Interviewer: The starting design is a nanobody against a phage head-tail joining protein from Oscillospiraceae.

Target: MSIMSNMQRVSLLRNVPIRSPTTGAVEQHLQSVGSIDMAIYQDDTLRISQTVQGDVTSHIGISAETAAKTDDVIVCADNRQYKVCTMPVGGRYKMVRLKELTGSDG

Starting design: QVQLQESGGGLVQAGGSLRLSCAASGSISGLYDMTWYRQAPGKQREWVATMPGSGKPDYASSVEGRFTLSRDNAKNTVYLQMNSLKPEDTAVYYCNLLIGTRGYWGQGTQVTVSS

Predicted starting complex, target first:
């Protein structure tokens, strides 16, 4: 399987401070900070802890772009969502570890 | 909760222009991204362009310089101006709206470019 066959455009969401126009208070809001191409694969290796927050990652993302940061939320066109759990590492193609986010409320 | 209505597709001769619209209605609060994709028969869906809630639009290399995004915030509408159309631009064009982590899709609009 080539990376190109799994490459997809994903949105990056990040908690950013936004001043409320009605109250003046600064609130943290997830909002899009851009989009990148990323190939996403299921990670067959389980970890007890992958981060200081104790996240257990389920997938890896591979991208030539370096815009992703820890705690970003990646949103795919099919509405699958992943938390970025590690900083990008690697050479020409960077790898991040991802935790798939599943909705519990409907 | 949020509904998208695409429009502006049709048949055009090569070298011609079309403007697609993606109008959002319903409960819209905060910033949102609007992204155009296209899918030709027998091909994978292809990213075309993204108008982010804040920042500058971004384009696929195959359309950069020919396609231009603009936004009318009063109407919650994003436009895709497609100039210098080529037969390879023939596809169903879909818009996707992203608010927070929630994504919404339109139904698609057919663009056909004849030689």
């Amino acid at each position: 399987m080539s990376i190109m066959s799994n490459m997809q455009r994903v949105s990056l969401l990040r908690n950013v401070p936004i001043r409320s126009p009605t109250t003046g208070a600064v609130e943290q809001h997830l909002q899009s900070v851009g989009s990148i191409d990323m190939a996403i694969y299921q990670d067959d290796t389980l970890r007890i802890s992958q981060t200081v927050q104790g996240d257990v990652t389920s997938h890896i993302g591979i991208s030539a772009e370096t815009a992703a940061k820890t705690d970003d939320v990646i949103v795919c066109a099919d509405n699958r969502q992943y938390k970025v759990c590690t900083m990008p590492v690697g050479g020409r193609y960077k790898m991040v570890r991802l935790k798939e986010l599943t909705g519990s409320d409907g | 909760q949020v509904q998208l209505q695409e429009s502006g597709g049709g048949l055009v001769q090569a070298g011609g222009s079309l403007r697609l619209s993606c109008a959002a209605s319903g409960s819209i609060s905060g910033l949102y991204d609007m992204t155009w994709y296209r899918q030709a028969p027998g091909k994978q869906r292809e990213w075309v362009a993204t108008m982010p809630g804040s920042g500058k639009p971004d384009y696929a290399s195959s359309v950069e310089g020919r396609f231009t995004l603009s936004r009318d915030n009063a109407k919650n509408t994003v436009y895709l101006q497609m100039n210098s159309l080529k037969p390879e631009d023939t596809a169903v064009y879909y818009c996707n709206l992203l608010i927070g982590t929630r994504g919404y899709w339109g139904q698609g609009t057919q663009v056909t470019v004849s030689s």

How does it sit?

Designer: It has no reliable pose. All structures and outcomes here are computed predictions, not assay measurements. Numbering runs sequentially along each chain, without an antibody scheme.

Interviewer: The first trial is Leu98Phe in the binder's CDR3, with no established contacts to lose. Is it a predicted downgrade?

Designer: Yes, a downgrade. The pose stays unsettled, so contacts cannot explain why.

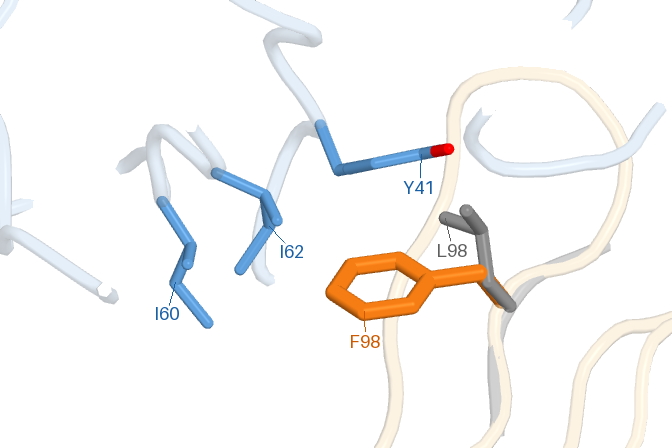
Leu98Phe with target Tyr41, Ile60 and Ile62; close-ups show old side chains gray, new ones orange and target residues blue. The close-ups each come from a single predicted structure, whose polar contacts are dashed; the description keeps to bonds found in a majority of the models.

Interviewer: Does Leu98Trp, at the same spot, leave predicted binding better or worse?

Designer: Worse, again without a dependable pose. Neither aromatic ring helps here on its own.

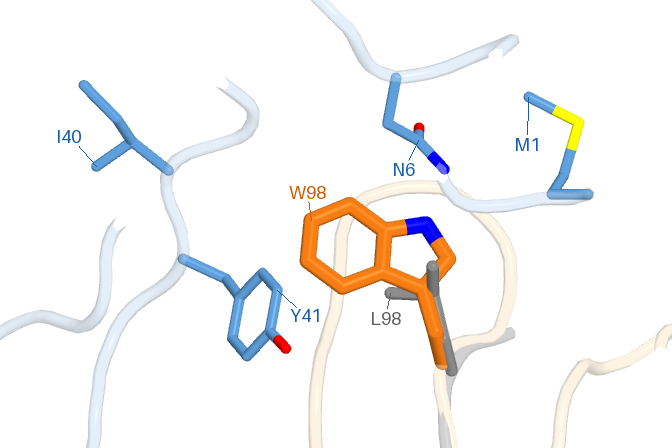
Leu98Trp with target Met1, Asn6, Ile40 and Tyr41.

Interviewer: Leu31Arg/Leu98Phe/Thr101Ala changes CDR1 and CDR3 residues with no known partners. How does it rank against the start?

Designer: They look equivalent in the predictions, and neither settles into place.

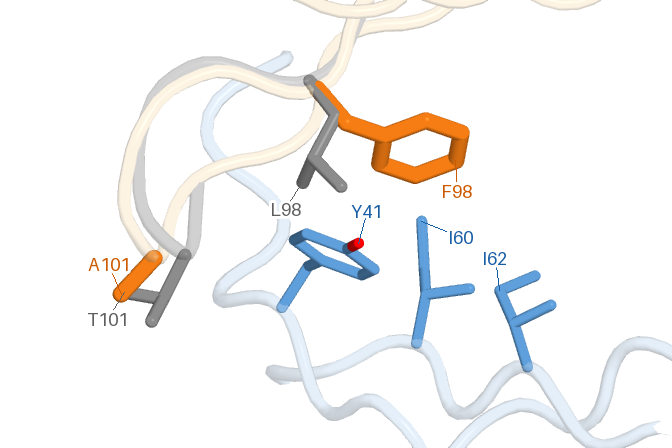
Thr101Ala and Leu98Phe with target Tyr41, Ile60 and Ile62.

Interviewer: True or false: with Thr101Arg alone, still from the unplaced start, predicted binding weakens.

Designer: False; it improves greatly, and this becomes the current lead. Arg101 packs against target Leu30, Val73, Gln81, Leu101 and Gly106, and hydrogen-bonds to Gln81 through both backbone and side chain. Its long stem probably covers hydrophobic surface while its tip finds a polar partner.

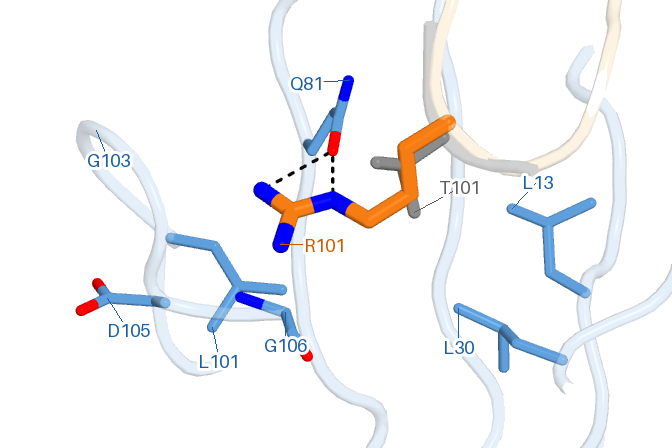
Thr101Arg with target Leu13, Leu30, Gln81 and Leu101.

Interviewer: Arg101Val replaces that same arginine. Is the binder predicted to be stickier?

Designer: No, less sticky. Valine keeps the backbone bond and packs against target Leu13 and Gln81, but loses the side-chain bond and the wider packing. It is probably too short.

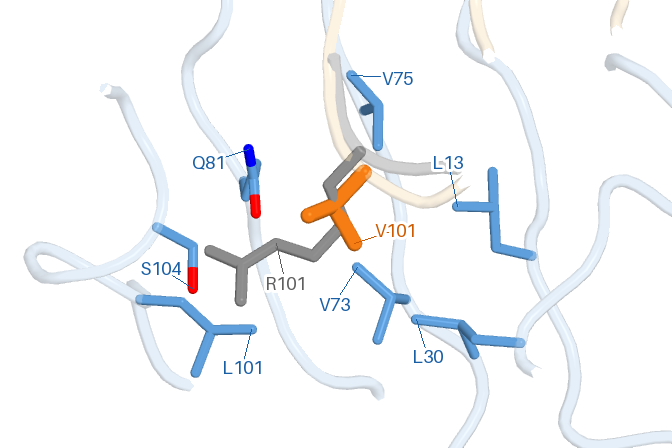
Arg101Val with target Leu13, Leu30, Val73 and Gln81.

Interviewer: Next is Asp58His/Arg101Lys/Gly103Val. Besides Arg101's contacts, CDR2's Asp58 has a salt bridge to target Arg9, and CDR3's Gly103 grazes target Asn79. Should we expect a downgrade?

Designer: Yes, a large one, with no trustworthy pose left. Losing the salt bridge or arginine's broad tip could matter, but no single substitution can be blamed.

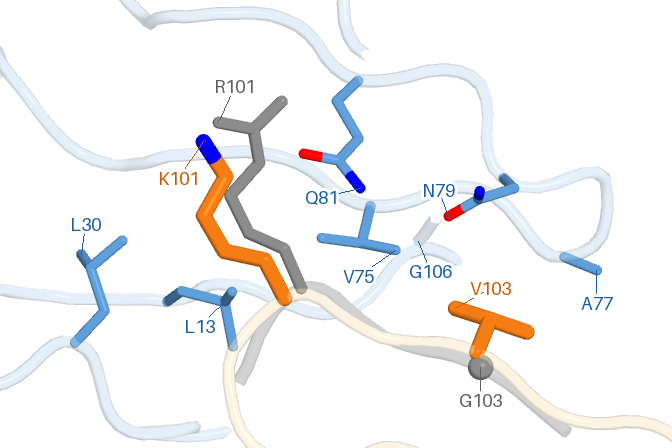
Arg101Lys and Gly103Val with target Leu30, Val75, Asn79 and Gln81.

Interviewer: Take Gly103Gln alone, where the glycine only brushes target Asn79. Better or worse?

Designer: Far better by prediction, so it joins the current lead. Gln103 hydrogen-bonds to target Asn79 and the backbone of Cys76. Its amide apparently reaches polar groups that glycine leaves unused.

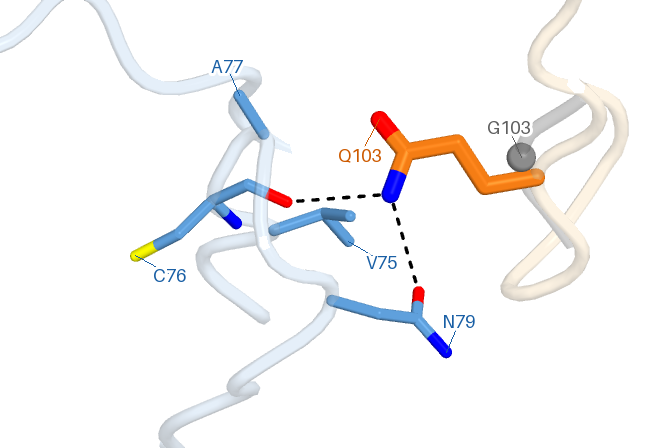
Gly103Gln with target Val75, Cys76 and Asn79.

Interviewer: In Leu31Phe/Pro52Phe/Ile99Arg, Leu31 skims target Gln31, while Pro52 in CDR2 and Ile99 in CDR3 have no steady partners. Which ranks higher, variant or current lead?

Designer: The variant is predicted stronger, and all three substitutions carry forward. Phe31 rests on target Gln31 and Ser32, Phe52 on Gly34 and Ser35, and Gln103 now also packs against Val75. Arg99 makes no lasting contact. Flat rings may suit this strand of mostly small residues, though the credit is shared.

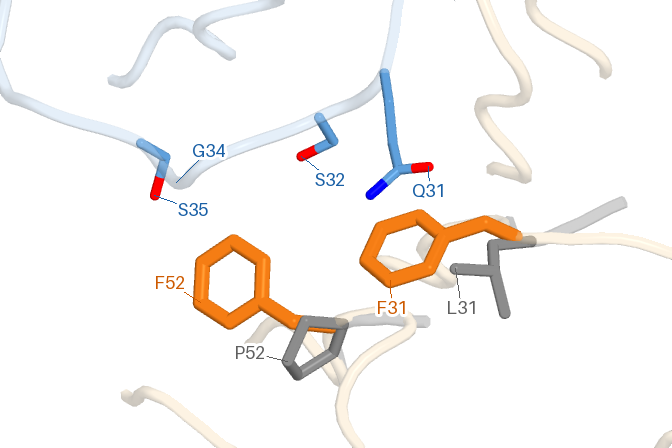
Leu31Phe and Pro52Phe with target Gln31, Ser32, Gly34 and Ser35.

Interviewer: True or false: Phe31Asn, replacing the ring on target Gln31 and Ser32, weakens predicted binding.

Designer: False; it holds about level, and Phe31 stays. Asparagine hardly reaches target Gln31, and Arg101 loses the packing it has picked up on target Leu13. The ring seems dispensable.

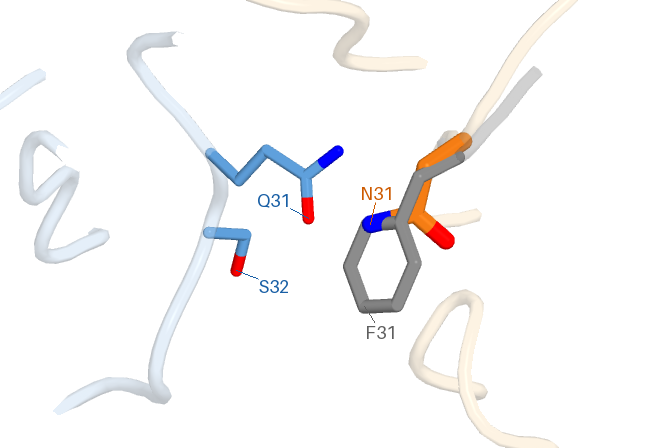
Phe31Asn with target Gln31 and Ser32.

Interviewer: CDR1's Asp33 hydrogen-bonds to target Ser32. Does Asp33Ser make the modelled binder stickier?

Designer: No, far less sticky, and the pose becomes uncertain. Serine is shorter and uncharged, so the carboxylate's bond may be what holds this loop on the target.

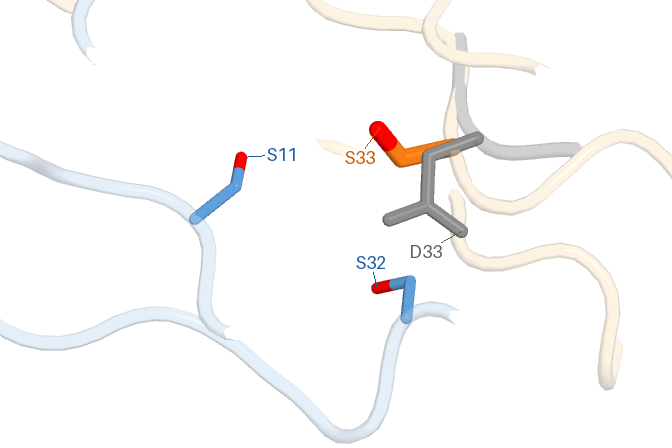
Asp33Ser with target Ser11 and Ser32.

Interviewer: Asp33Tyr/Phe52Asp/Leu98Ile changes that aspartate, the ring on target Gly34 and Ser35, and a leucine lightly touching target Ser11, Leu13 and Val75. Is that a downgrade?

Designer: Yes, a large predicted one, with no clear pose. Losing Asp33 could be enough, judging by the serine variant, though the other substitutions may contribute.

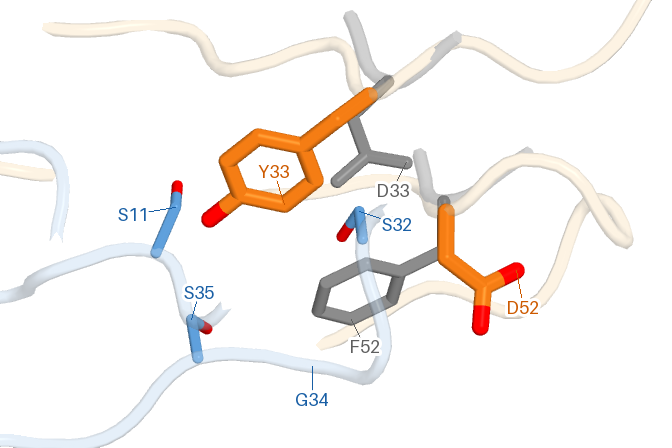
Asp33Tyr and Phe52Asp with target Ser11, Ser32, Gly34 and Ser35.

Interviewer: CDR3's Arg102 just grazes target Asp105 and Gly106. Is Arg102Ser better or worse?

Designer: Neither; predicted binding is about equal, and Arg102 stays. Serine has no steady contact. Leu98 gains packing on target Val75, while Gln103 loses it and Arg101 loses target Leu13. Position 102 looks peripheral.

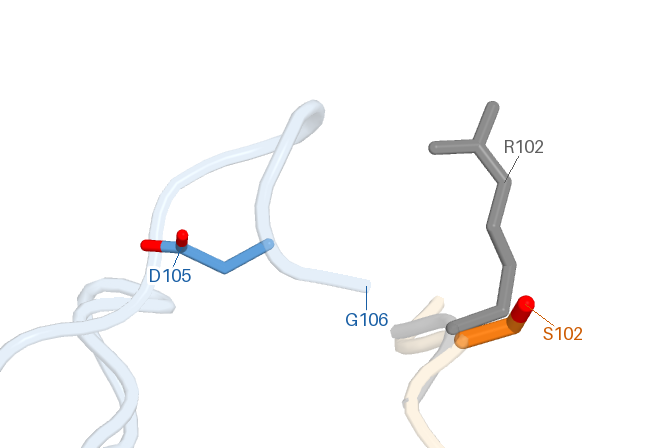
Arg102Ser with target Asp105 and Gly106.

Interviewer: Rank Phe31Val against the current lead, whose ring covers target Gln31 and Ser32.

Designer: They look equivalent as modelled, so nothing changes. Valine packs only on target Gln31, and Arg101 again loses target Leu13. Size appears to matter little here.

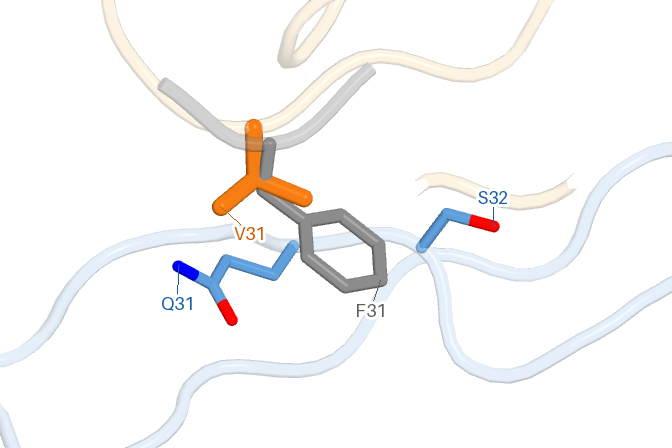
Phe31Val with target Gln31 and Ser32.

Interviewer: Now Phe52Met/Gly100Ala/Arg101Leu. Phe52 lies on target Gly34 and Ser35, CDR3's Gly100 brushes target Leu13 and Leu30, and Arg101 grips the patch around Gln81. True or false: predicted binding weakens.

Designer: True, it does. Met52 shifts onto target Ser32, Val33 and Gly34, and Ala100 touches as lightly as glycine. The binder's new Leu101 keeps most of the packing and the backbone bond, but loses target Leu101 and the side-chain bond to Gln81. That echoes valine at 101, though this trial doesn't isolate it.

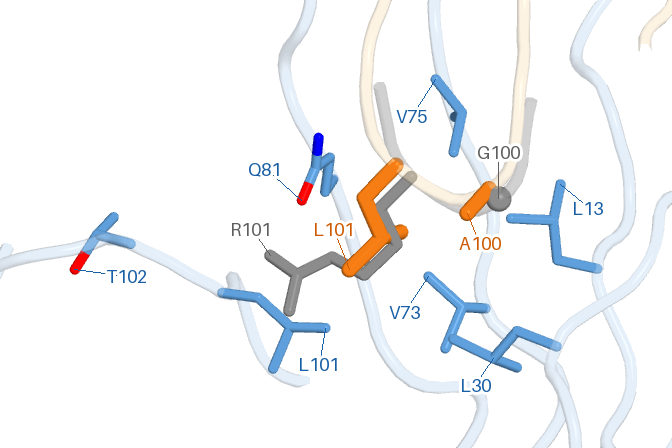
Arg101Leu and Gly100Ala with target Leu13, Leu30, Val73 and Gln81.

Interviewer: Phe52Ser/Gly100Glu/Arg101Gly starts from those same contacts. Is it stickier?

Designer: No, the prediction is far less sticky. Ser52 has no steady contact, and Gly101 keeps only the backbone bond to target Gln81. Glu100 hydrogen-bonds to target His29 and Leu98 packs on target Leu13, but these apparently cannot replace the lost contacts.

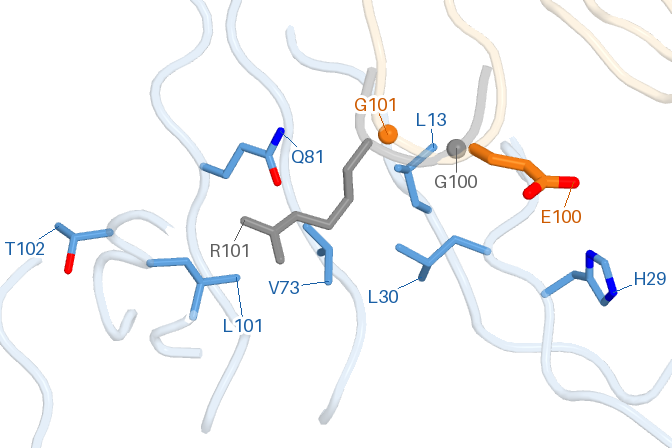
Arg101Gly and Gly100Glu with target Leu13, His29, Leu30 and Gln81.

Interviewer: Phe31Tyr adds a hydroxyl to the ring on target Gln31 and Ser32. Would you call it a downgrade?

Designer: No, a lateral move in the predictions, and Phe31 remains. Tyrosine packs on the same residues without a new hydrogen bond.

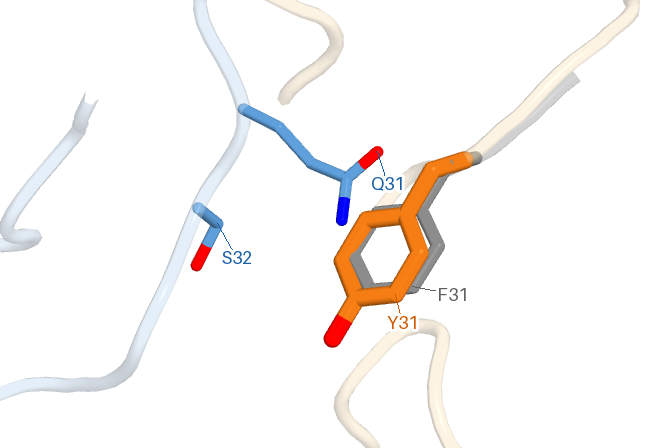
Phe31Tyr with target Gln31 and Ser32.

Interviewer: Phe52Tyr does the same to the ring on target Gly34 and Ser35. Better or worse?

Designer: Neither; computed binding is about equal, and Phe52 stays. Tyrosine keeps the packing on target Gly34 and trades that on Ser35 for hydrogen bonds to its backbone and side chain. These may merely replace bonds to water.

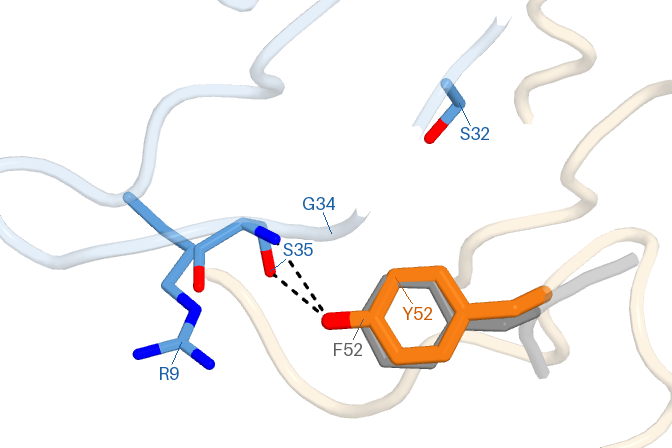
Phe52Tyr with target Arg9, Ser32, Gly34 and Ser35.

Interviewer: Which design is best overall?

Designer: The one carrying Leu31Phe/Pro52Phe/Ile99Arg/Thr101Arg/Gly103Gln. It has a confident interface and is predicted to bind far better than the start.

Final design: QVQLQESGGGLVQAGGSLRLSCAASGSISGFYDMTWYRQAPGKQREWVATMFGSGKPDYASSVEGRFTLSRDNAKNTVYLQMNSLKPEDTAVYYCNLLRGRRQYWGQGTQVTVSS

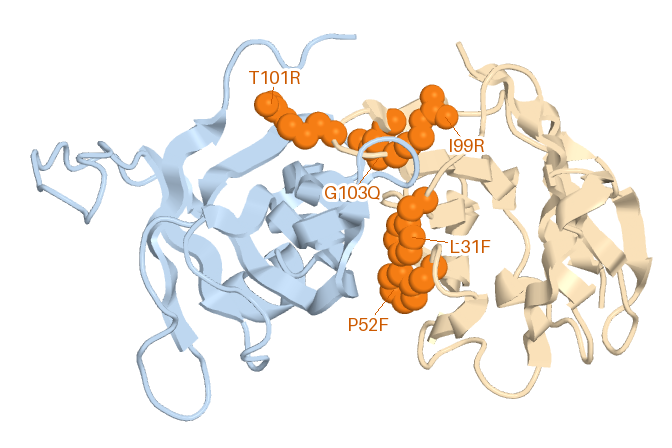
The whole final complex, with the target pale blue, the binder pale orange and side chains that differ from the start as orange spheres.

Interviewer: What does this target want from a binder?

Designer: The predictions favor a long side chain with a polar tip at 101: arginine covers the target's Leu13, Leu30, Val73 and Leu101 while bonding to Gln81. They favor glutamine at 103, reaching target Cys76 and Asn79, and aspartate at 33 for target Ser32. Phenylalanine or tyrosine suits 52, over target Gly34, though its own contribution is not isolated.

Asp58 pairs with target Arg9 and looks worth keeping, but is never changed alone. The binder's framework adds Trp47 against that arginine, and Tyr37, Arg45 and Trp105 against target Ala77. Positions 31 and 102 appear tolerant.

The predictions argue against replacing Asp33, putting a short or purely hydrophobic side chain at 101, or relying on an aromatic ring at 98 to establish a pose.